User: The target is Protein archease: MMPAFETFEHGADVGVRGFGNTLEEAFANGAKAMFSVMVDIERVEAKDTFEIECSSYDLETLFVEWLNRLLTLAGTERVVFSEFRVHIKDYNLKALALGERFDPKRHEPSVEVKGATYSMLKVEKKNHQFMAQCVVDV

The starting antibody Fv, numbered sequentially along each chain, is: VH: QVQLVQSGAEVKKPGSSVKVSCKASGYTLRDGAIHWVRQAPGQGLEWMGIIDPLLDKAYYNQRFKGRVTITADESTSTAYMELSSLRSEDTAVYYCARRDLELFALDYWGQGTLVTVSS VL: DIVMTQTPLSLSVTPGQPASISCRSSQSLVLGGGGFGLHWYLQKPGQSPQLLIYKASNRFSGVPDRFSGSGSGTDFTLKISRVEAEDVGVYYCMQSLRTPITFGQGTKLEIK

Computed backbone of the complex, before any changes:
């Protein structure tokens, strides 16, 4: 059974990977992978919604832009996210990120992600399943 | 064309419950969350909560303290809002509305359902 | 919660004259990519609210071009260049940036 997301080792940094039956699911699950590096996302209540949009020149650079816009929003609003509703048309992404205000006692913080990078960047479809991955700086 | 058709007006006694339906057509329910908004007579708009059938999750305005339950049935393309422990202050028109992810706005609204709570 | 404050709460306008409604939010409504999660609605007497302007400045389909929206950050304005009799009703701003979704108090527009 394929997991929704996973992480992998990449030197001193961490790789994140999302899977889905749609491109949107893979992007959403890639974001879950990234936030799972920073907090225990099972302890994050998806009670507040935050709108986000971004665009890029192709799907791979769009994935990096997606993750970095989420990091900026999370930092600015002092929130952490655990769920995502993503819509992609061409290379334009519009989404709802769902979570709550950061609570270091309940969310069990781990390591800070400084940014998503182009290292190991891949967005692909194999056997009717989508996968999106990259390395994030920690 | 997107259309939201709500159930008819209801008169209720204090302490009872009401369940309002909102039947969606012209789009797939999973493609847009349904929000519920109420308006007391002569007053403004108050957001009650949402159901997102894709995420299988409902989110509520905490002002209602668990008196509201919002559900959806994808097989009938119908969303429901149930308000319990009714008080006279709950007399209002109740609207359902679709949130479009491209616009982020509530672009289509139901016709409204008047719920009157009187002893 | 994000508080939305509208001014004025009431307007009486001679047909053909302009009208302007202000909406101020307690927090920035910036979306990623430079847009704003701020929308304008008109509720005509006896009707459901109808979308006029989304993302601060975009007219919804079928909305006359005498309606325009502007603003950024926390300060937003709806303008009607020449008020017509059919514009009577209550105007609301709404923020969609984060839950709970919140509306301004409304601005009632009447014809003088």
């Amino acid at each position: 059974m394929m997991p929704a997301f996973e992480t992998f080792e990449h030197g001193a940094d961490v790789g994140v990977r999302g899977f889905g039956n749609t491109l949107e699911e893979a992007f959403a699950n890639g974001a879950k992978a990234m936030f799972s590096v920073m907090v225990d996302i099972e302890r994050v209540e998806a009670k507040d919604t935050f709108e986000i949009e971004c665009s890029s020149y192709d799907l791979e650079t769009l994935f990096v832009e997606w993750l970095n816009r989420l990091l900026t929003l999370a930092g600015t609003e002092r929130v952490v996210f655990s769920e995502f509703r993503v819509h992609i048309k061409d290379y334009n992404l519009k989404a709802l990120a769902l979570g709550e205000r950061f609570d270091p006692k309940r969310h069990e913080p781990s390591v800070e992600v400084k940014g998503a990078t182009y290292s190991m960047l891949k967005v692909e479809k194999k056997n009717h399943q989508f996968m999106a991955q990259c390395v994030v700086d920690v | 064309q997107v259309q939201l058709v709500q159930s008819g007006a209801e008169v209720k006694k204090p302490g009872s419950s009401v369940k309002v339906s909102c039947k969606a057509s012209g789009y797939t329910l999973r493609d847009g969350a349904i929000h519920w908004v109420r308006q007391a007579p002569g007053q403004g708009l108050e957001w009650m909560g949402i159901i997102d059938p894709l995420l299988d999750k409902a989110y509520y305005n905490q002002r209602f303290k668990g008196r509201v339950t919002i559900t959806a049935d994808e097989s009938t393309s119908t969303a429901y809002m149930e308000l319990s422990s009714l008080r006279s202050e709950d007399t209002a028109v109740y609207y359902c509305a679709r949130r479009d992810l491209e616009l982020f706005a509530l672009d289509y609204w139901g016709q409204g359902t008047l719920v009157t709570v009187s002893s | 919660d994000i508080v939305m404050t509208q001014t004025p709460l009431s307007l009486s306008v001679t047909p053909g004259q302009p009208a302007s409604i202000s909406c101020r939010s307690s927090q920035s409504l910036v979306l990623g990519g430079g847009g704003f999660g701020l929308h304008w609605y008109l509720q005509k007497p006896g009707q459901s609210p109808q979308l006029l302007i989304y993302k601060a400045s975009n007219r919804f389909s079928g909305v006359p071009d005498r309606f325009s929206g502007s603003g950024s950050g926390t300060d937003f304005t709806l303008k009607i260049s020449r008020v017509e009799a059919e514009d009577v009703g209550v105007y609301y701003c709404m923020q969609s940036l984060r839950t709970p979704i919140t509306f301004g108090q409304g601005t009632k527009l009447e014809i003088k």

Reply: All structures and binding changes here come from computational prediction, not measurement.

User: The first mutant has R to L at heavy position 30 and E to N at heavy 102. The arginine makes a backbone hydrogen bond with target R85; the glutamate touches target K94. Claim: it outbinds the starting baseline. Agree or disagree?

Reply: Disagree; predicted binding is far worse. No reliable bound structure emerges, and neither edit can be singled out.

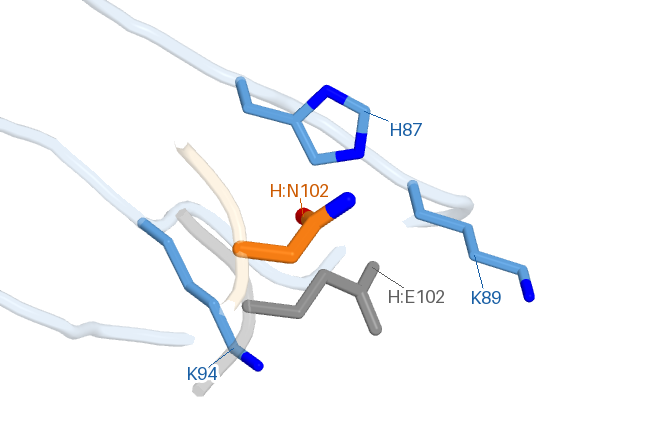
E to N at heavy 102, old side chain gray and new orange, with target H87, K89 and K94 in blue. Each close-up shows one of several predicted models, with close polar atoms joined by dashes; the description keeps to bonds found in a majority of the models.

User: Heavy F104 lies against target E51 and K94, and light S96 hydrogen-bonds to E51. Does F to Y at heavy 104, with S to G at light 96, leave binding intact?

Reply: No, it severely impairs predicted binding. The placement is uncertain, though losing serine's hydroxyl may contribute.

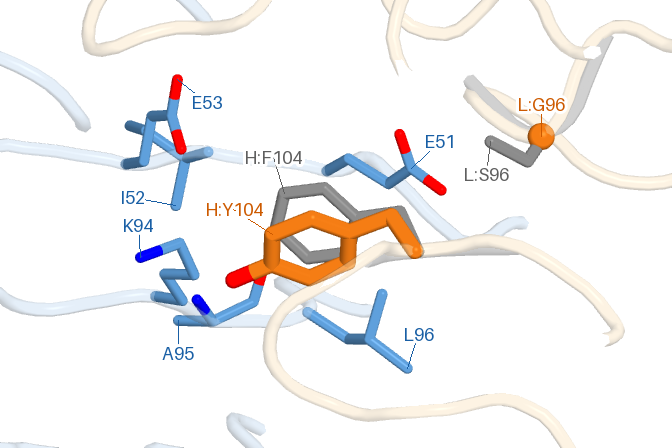
F to Y at heavy 104 and S to G at light 96, overlaid on the baseline pose near target E51 and K94.

User: Light G37, in CDR-L1, only grazes target E51. Would I regret ordering G to S there?

Reply: No, predicted binding improves greatly, making this the baseline. Serine hydrogen-bonds to E51, probably supplying a donor that the carboxylate lacked. Light L31 also gains contact with target E53, and light T99 pairs backbones with target T49.

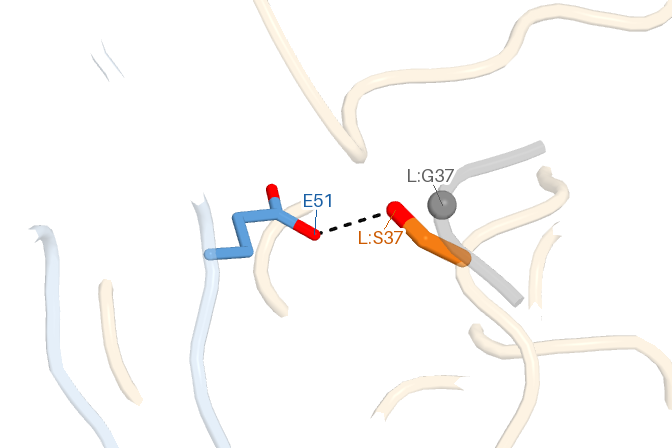
G to S at light 37, with target E51.

User: Next come L to I at heavy 54, L to V at light 31 and G to R at light 32. The originals respectively touch target R85, contact E51 and E53, and skim E53 and R69. Claim: this beats the baseline.

Reply: Disagree; computed binding is much weaker. Without a dependable complex, contacts cannot explain why.

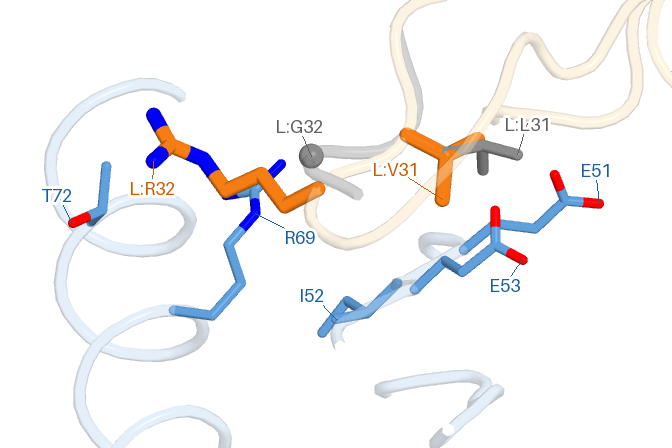
L to V at light 31 and G to R at light 32, overlaid on the baseline pose near target E53 and R69.

User: Does binding survive F to H at heavy 104, the CDR-H3 ring against target E51 and K94?

Reply: It is predicted to weaken. Histidine touches and hydrogen-bonds to target E51 and E53 but leaves K94. Those bonds may not repay the loss of a larger, nonpolar ring.

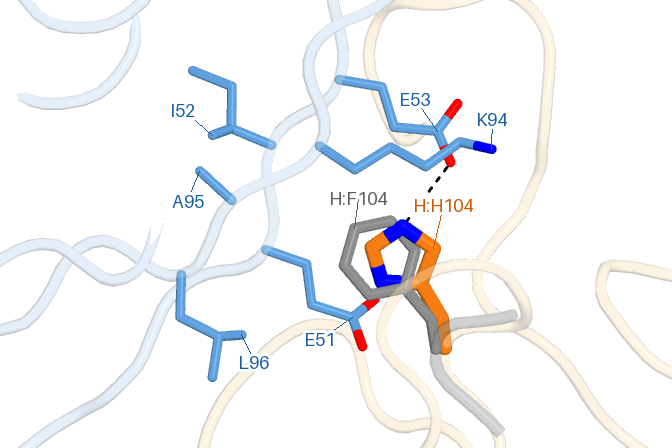
F to H at heavy 104, with target E51, E53 and K94.

User: Would I regret K to Q at heavy 57, F to N at heavy 104 and T to Y at light 99? The lysine salt-bridges target E83, the phenylalanine covers E51 and K94, and the threonine hydrogen-bonds to T49.

Reply: Probably; modelled binding falls sharply, with no trustworthy arrangement. Removing both a charge pair and a ring could contribute.

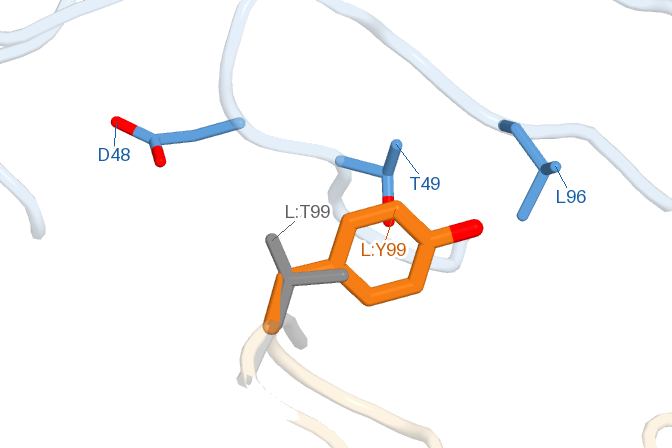
T to Y at light 99, overlaid on the baseline pose near target D48 and T49.

User: Consider R to H at heavy 99, E to N at heavy 102 and L to F at light 31. The originals respectively salt-bridge target E51, touch K94, and contact E51 and E53. Claim: this mutant binds better.

Reply: Disagree; it is expected to bind far worse. Its position on the target is unresolved, as is the cause.

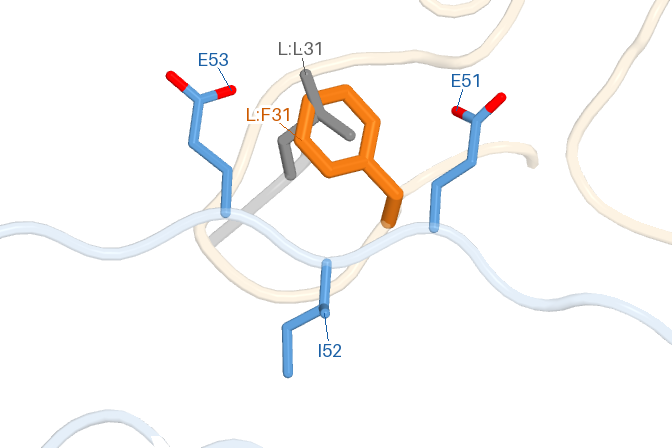
L to F at light 31, with target E51, I52 and E53.

User: Light G35 brushes target E53, while light L97 pairs backbones with target E51. Do G to T at light 35 and L to F at light 97 leave binding intact?

Reply: Yes, and predicted binding improves, so both join the baseline. Threonine hydrogen-bonds to E53. Phenylalanine keeps the backbone bond and reaches from CDR-L3 to the target's helix at L73 and E77. The added polar bond, the broader packing or both could be responsible.

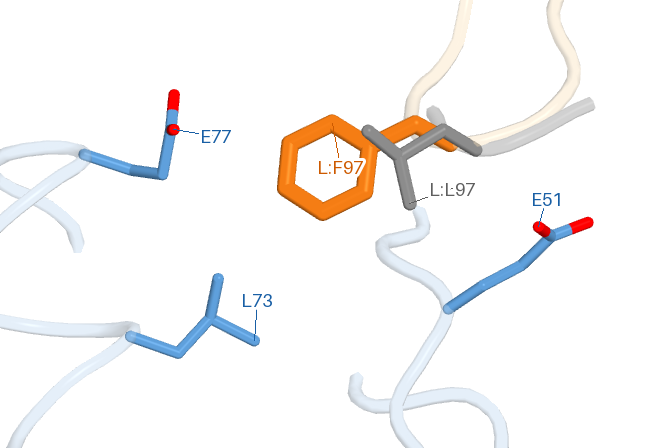
L to F at light 97, with target E51, L73 and E77.

User: Would I regret L to V at heavy 101, K to P at light 55 and F to E at light 97? The leucine touches target R85, H87 and L96, the lysine salt-bridges E53, and the phenylalanine meets L73 and E77.

Reply: Probably; predicted binding gets much worse. Valine retains only R85, proline has no stable partner, and glutamate keeps just the backbone bond to target E51. Lost packing and charge pairing likely add up.

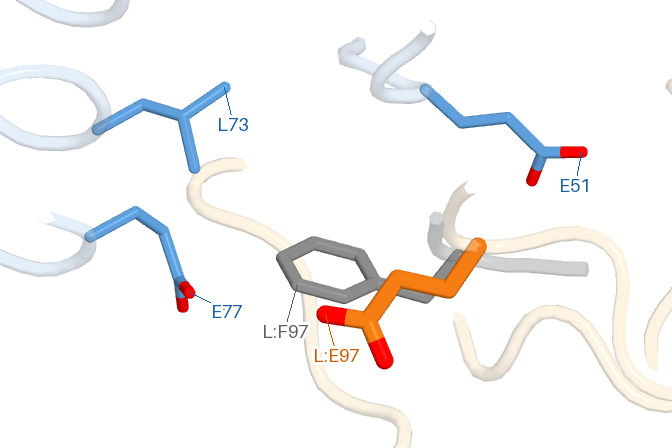
F to E at light 97, with target E51, L73 and E77.

User: Heavy Y59, in CDR-H2, rests on target K47, T49 and L98. Claim: Y to D there beats the baseline.

Reply: Disagree; the prediction is about equal, so tyrosine stays. Aspartate touches target K47 and D48 and hydrogen-bonds to T49, perhaps offsetting lost ring packing and repulsion from D48.

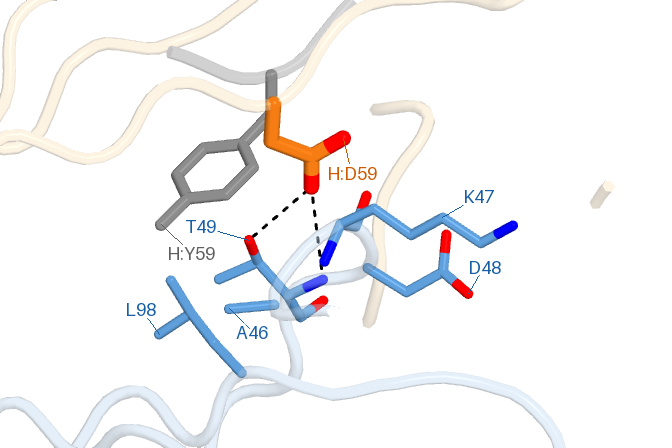
Y to D at heavy 59, with target K47, D48, T49 and L98.

User: Does binding withstand L to Y at heavy 101, E to D at heavy 102 and L to W at light 31? The first original touches target R85, H87 and L96; the second, H87 and K94; the third, E51, E53 and R69.

Reply: No, computed binding drops steeply. Tyrosine hydrogen-bonds to R85 and aspartate salt-bridges K94, but both leave H87. Tryptophan shifts to target I52 and L73. Its bulk may fit poorly, though its effect is not isolated.

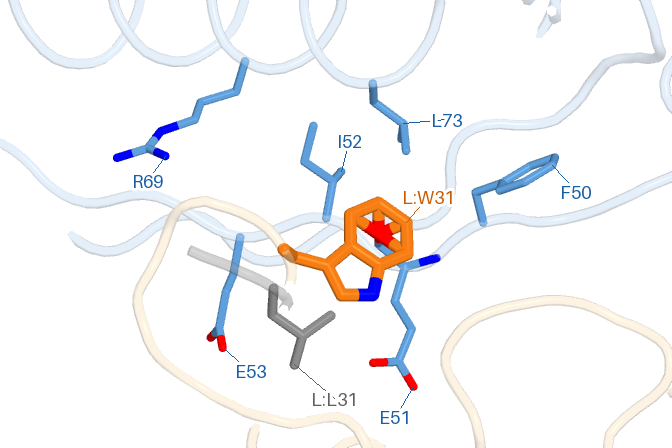
L to W at light 31, with target E51, I52, E53, R69 and L73.

User: On the light chain, would I regret K to V at position 55, S to H at 96 and F to K at 97? The originals respectively salt-bridge target E53, hydrogen-bond to E51, and cover L73 and E77.

Reply: Probably; expected binding is far poorer. Valine loses E53, histidine scarcely reaches E51, and lysine retains only the backbone bond. The light chain plausibly loses much of its hold on both the acidic strand and the helix.

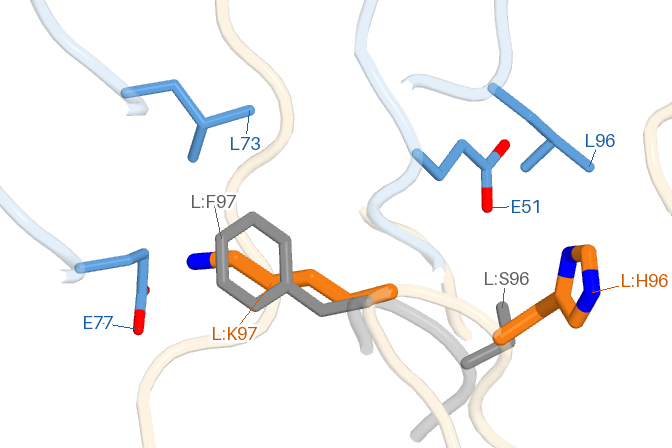
F to K at light 97 and S to H at light 96, with target E51, L73 and E77.

User: On the heavy chain, take R to S at position 30, L to V at 54 and L to F at 101. All three originals contact target R85, the last also H87 and L96. Claim: this binds better.

Reply: Disagree; modelled binding is similar, and the baseline stands. Serine only grazes R85, valine still touches it, and phenylalanine adds target K94 and A95. Gains and losses may cancel.

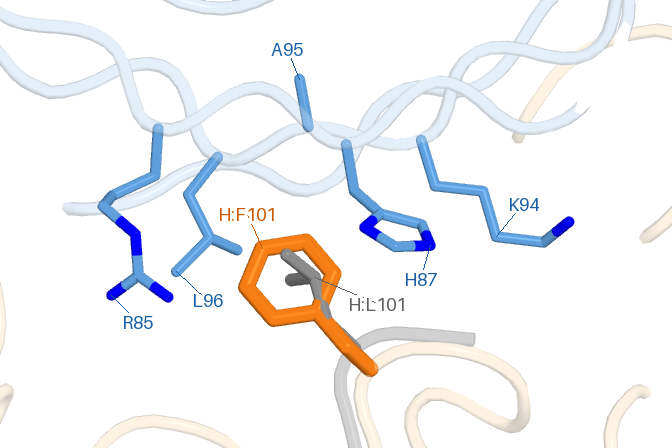
L to F at heavy 101, with target R85, H87, K94, A95 and L96.

User: Do L to K at heavy 54, S to F at light 37 and R to N at light 98 preserve binding? The leucine touches target R85, the serine hydrogen-bonds to E51, and the arginine lies on F50 and salt-bridges E77.

Reply: No, predicted binding suffers badly, and no convincing complex forms. Possible causes include repulsion near R85, crowding at E51 and the missing salt bridge.

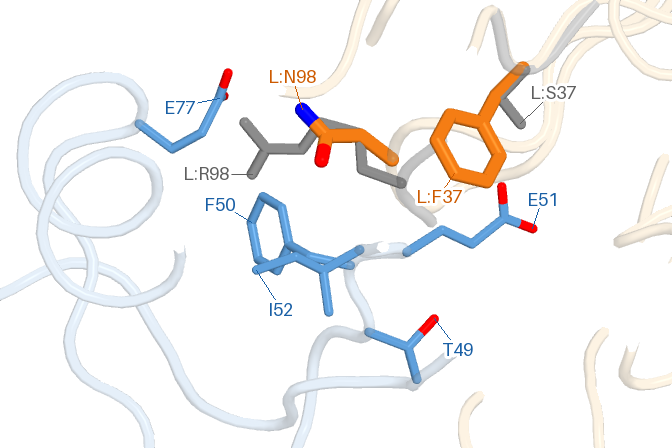
R to N at light 98 and S to F at light 37, overlaid on the baseline pose near target F50, E51 and E77.

User: Would I regret R to Q at heavy 99 with F to W at light 97? The arginine salt-bridges target E51 and touches L96; the phenylalanine meets L73 and E77.

Reply: Not really; predicted binding is essentially unchanged, and neither edit is kept. Glutamine hydrogen-bonds to E51, while tryptophan rests on target F50 and E77. A neutral donor and another aromatic ring seem adequate substitutes.

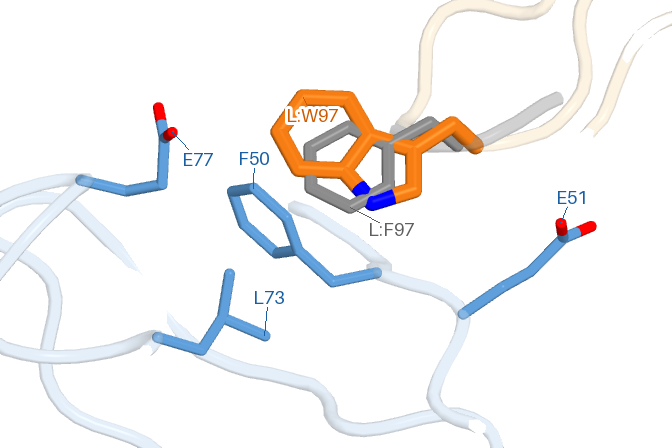
F to W at light 97, with target F50, L73 and E77.

User: Heavy E102 hydrogen-bonds to target H87 and salt-bridges K94. Claim: E to D there, alone, beats the baseline.

Reply: Disagree; computed binding is about level, so glutamate remains. The shorter aspartate keeps only the H87 bond, suggesting that the salt bridge adds little.

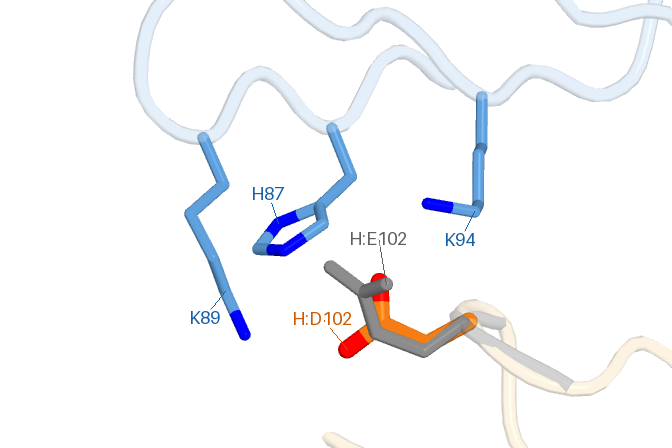
E to D at heavy 102, with target H87, K89 and K94.

User: Do A to T at heavy 33, R to Y at heavy 99 and T to S at light 99 leave binding intact? The alanine has no consistent contact, the arginine engages target E51 and L96, and the threonine bonds to and rests against T49.

Reply: Yes, and predicted binding improves, giving a new baseline. Heavy T33 skims target R85, tyrosine hydrogen-bonds to E51 while lying on L96, and serine preserves the T49 backbone bonds. Tyrosine may suit that mixed polar and nonpolar spot, but no single edit can take the credit.

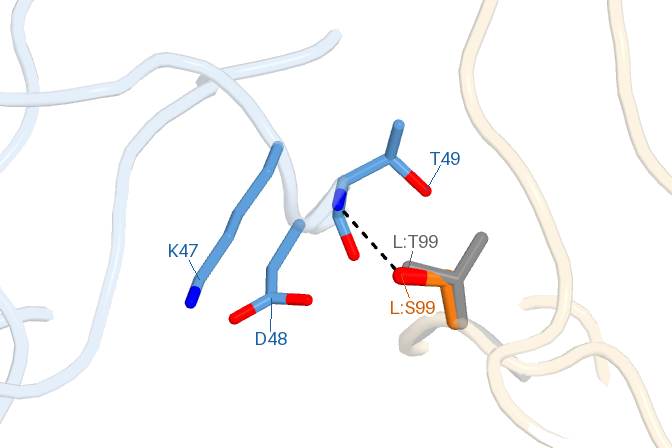
T to S at light 99, with target K47, D48 and T49.

User: Which design is best overall?

Reply: That last baseline, with a confidently modelled interface and far better predicted binding than the start: VH: QVQLVQSGAEVKKPGSSVKVSCKASGYTLRDGTIHWVRQAPGQGLEWMGIIDPLLDKAYYNQRFKGRVTITADESTSTAYMELSSLRSEDTAVYYCARYDLELFALDYWGQGTLVTVSS VL: DIVMTQTPLSLSVTPGQPASISCRSSQSLVLGGGTFSLHWYLQKPGQSPQLLIYKASNRFSGVPDRFSGSGSGTDFTLKISRVEAEDVGVYYCMQSFRSPITFGQGTKLEIK

It carries heavy T33 and Y99, and light T35, S37, F97 and S99.

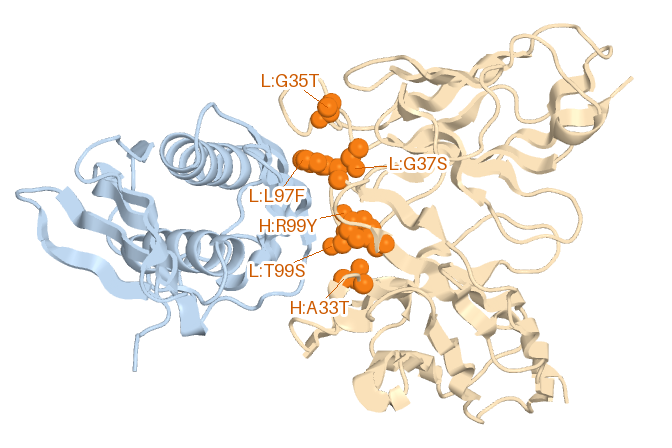
The final complex, target pale blue and binder pale orange, with side chains differing from the start as orange spheres.

User: What does this target want from a binder?

Reply: The predictions favor hydrogen-bond donors around the target's acidic strand residues E51 and E53. Light S37 is the clearest case, accompanied by light S96, light T35 and heavy Y99, with light K55 supplying positive charge. They also favor backbone pairing through light 97 and 99, an aromatic ring at light 97 against the target's helix, and light R98 opposite target E77.

On the heavy chain, hydrophobic side chains at 101 and 104 cover the target's strands, while heavy D52 and K57 pair with target R85 and E83. Heavy 59 and 102 each tolerate aspartate.

The predictions disfavor histidine at heavy 104, despite its extra hydrogen bonds. Less certainly, because these edits come in combinations, they argue against replacing light L31 or S96, putting bulk at light 37, or placing a charge at light 97.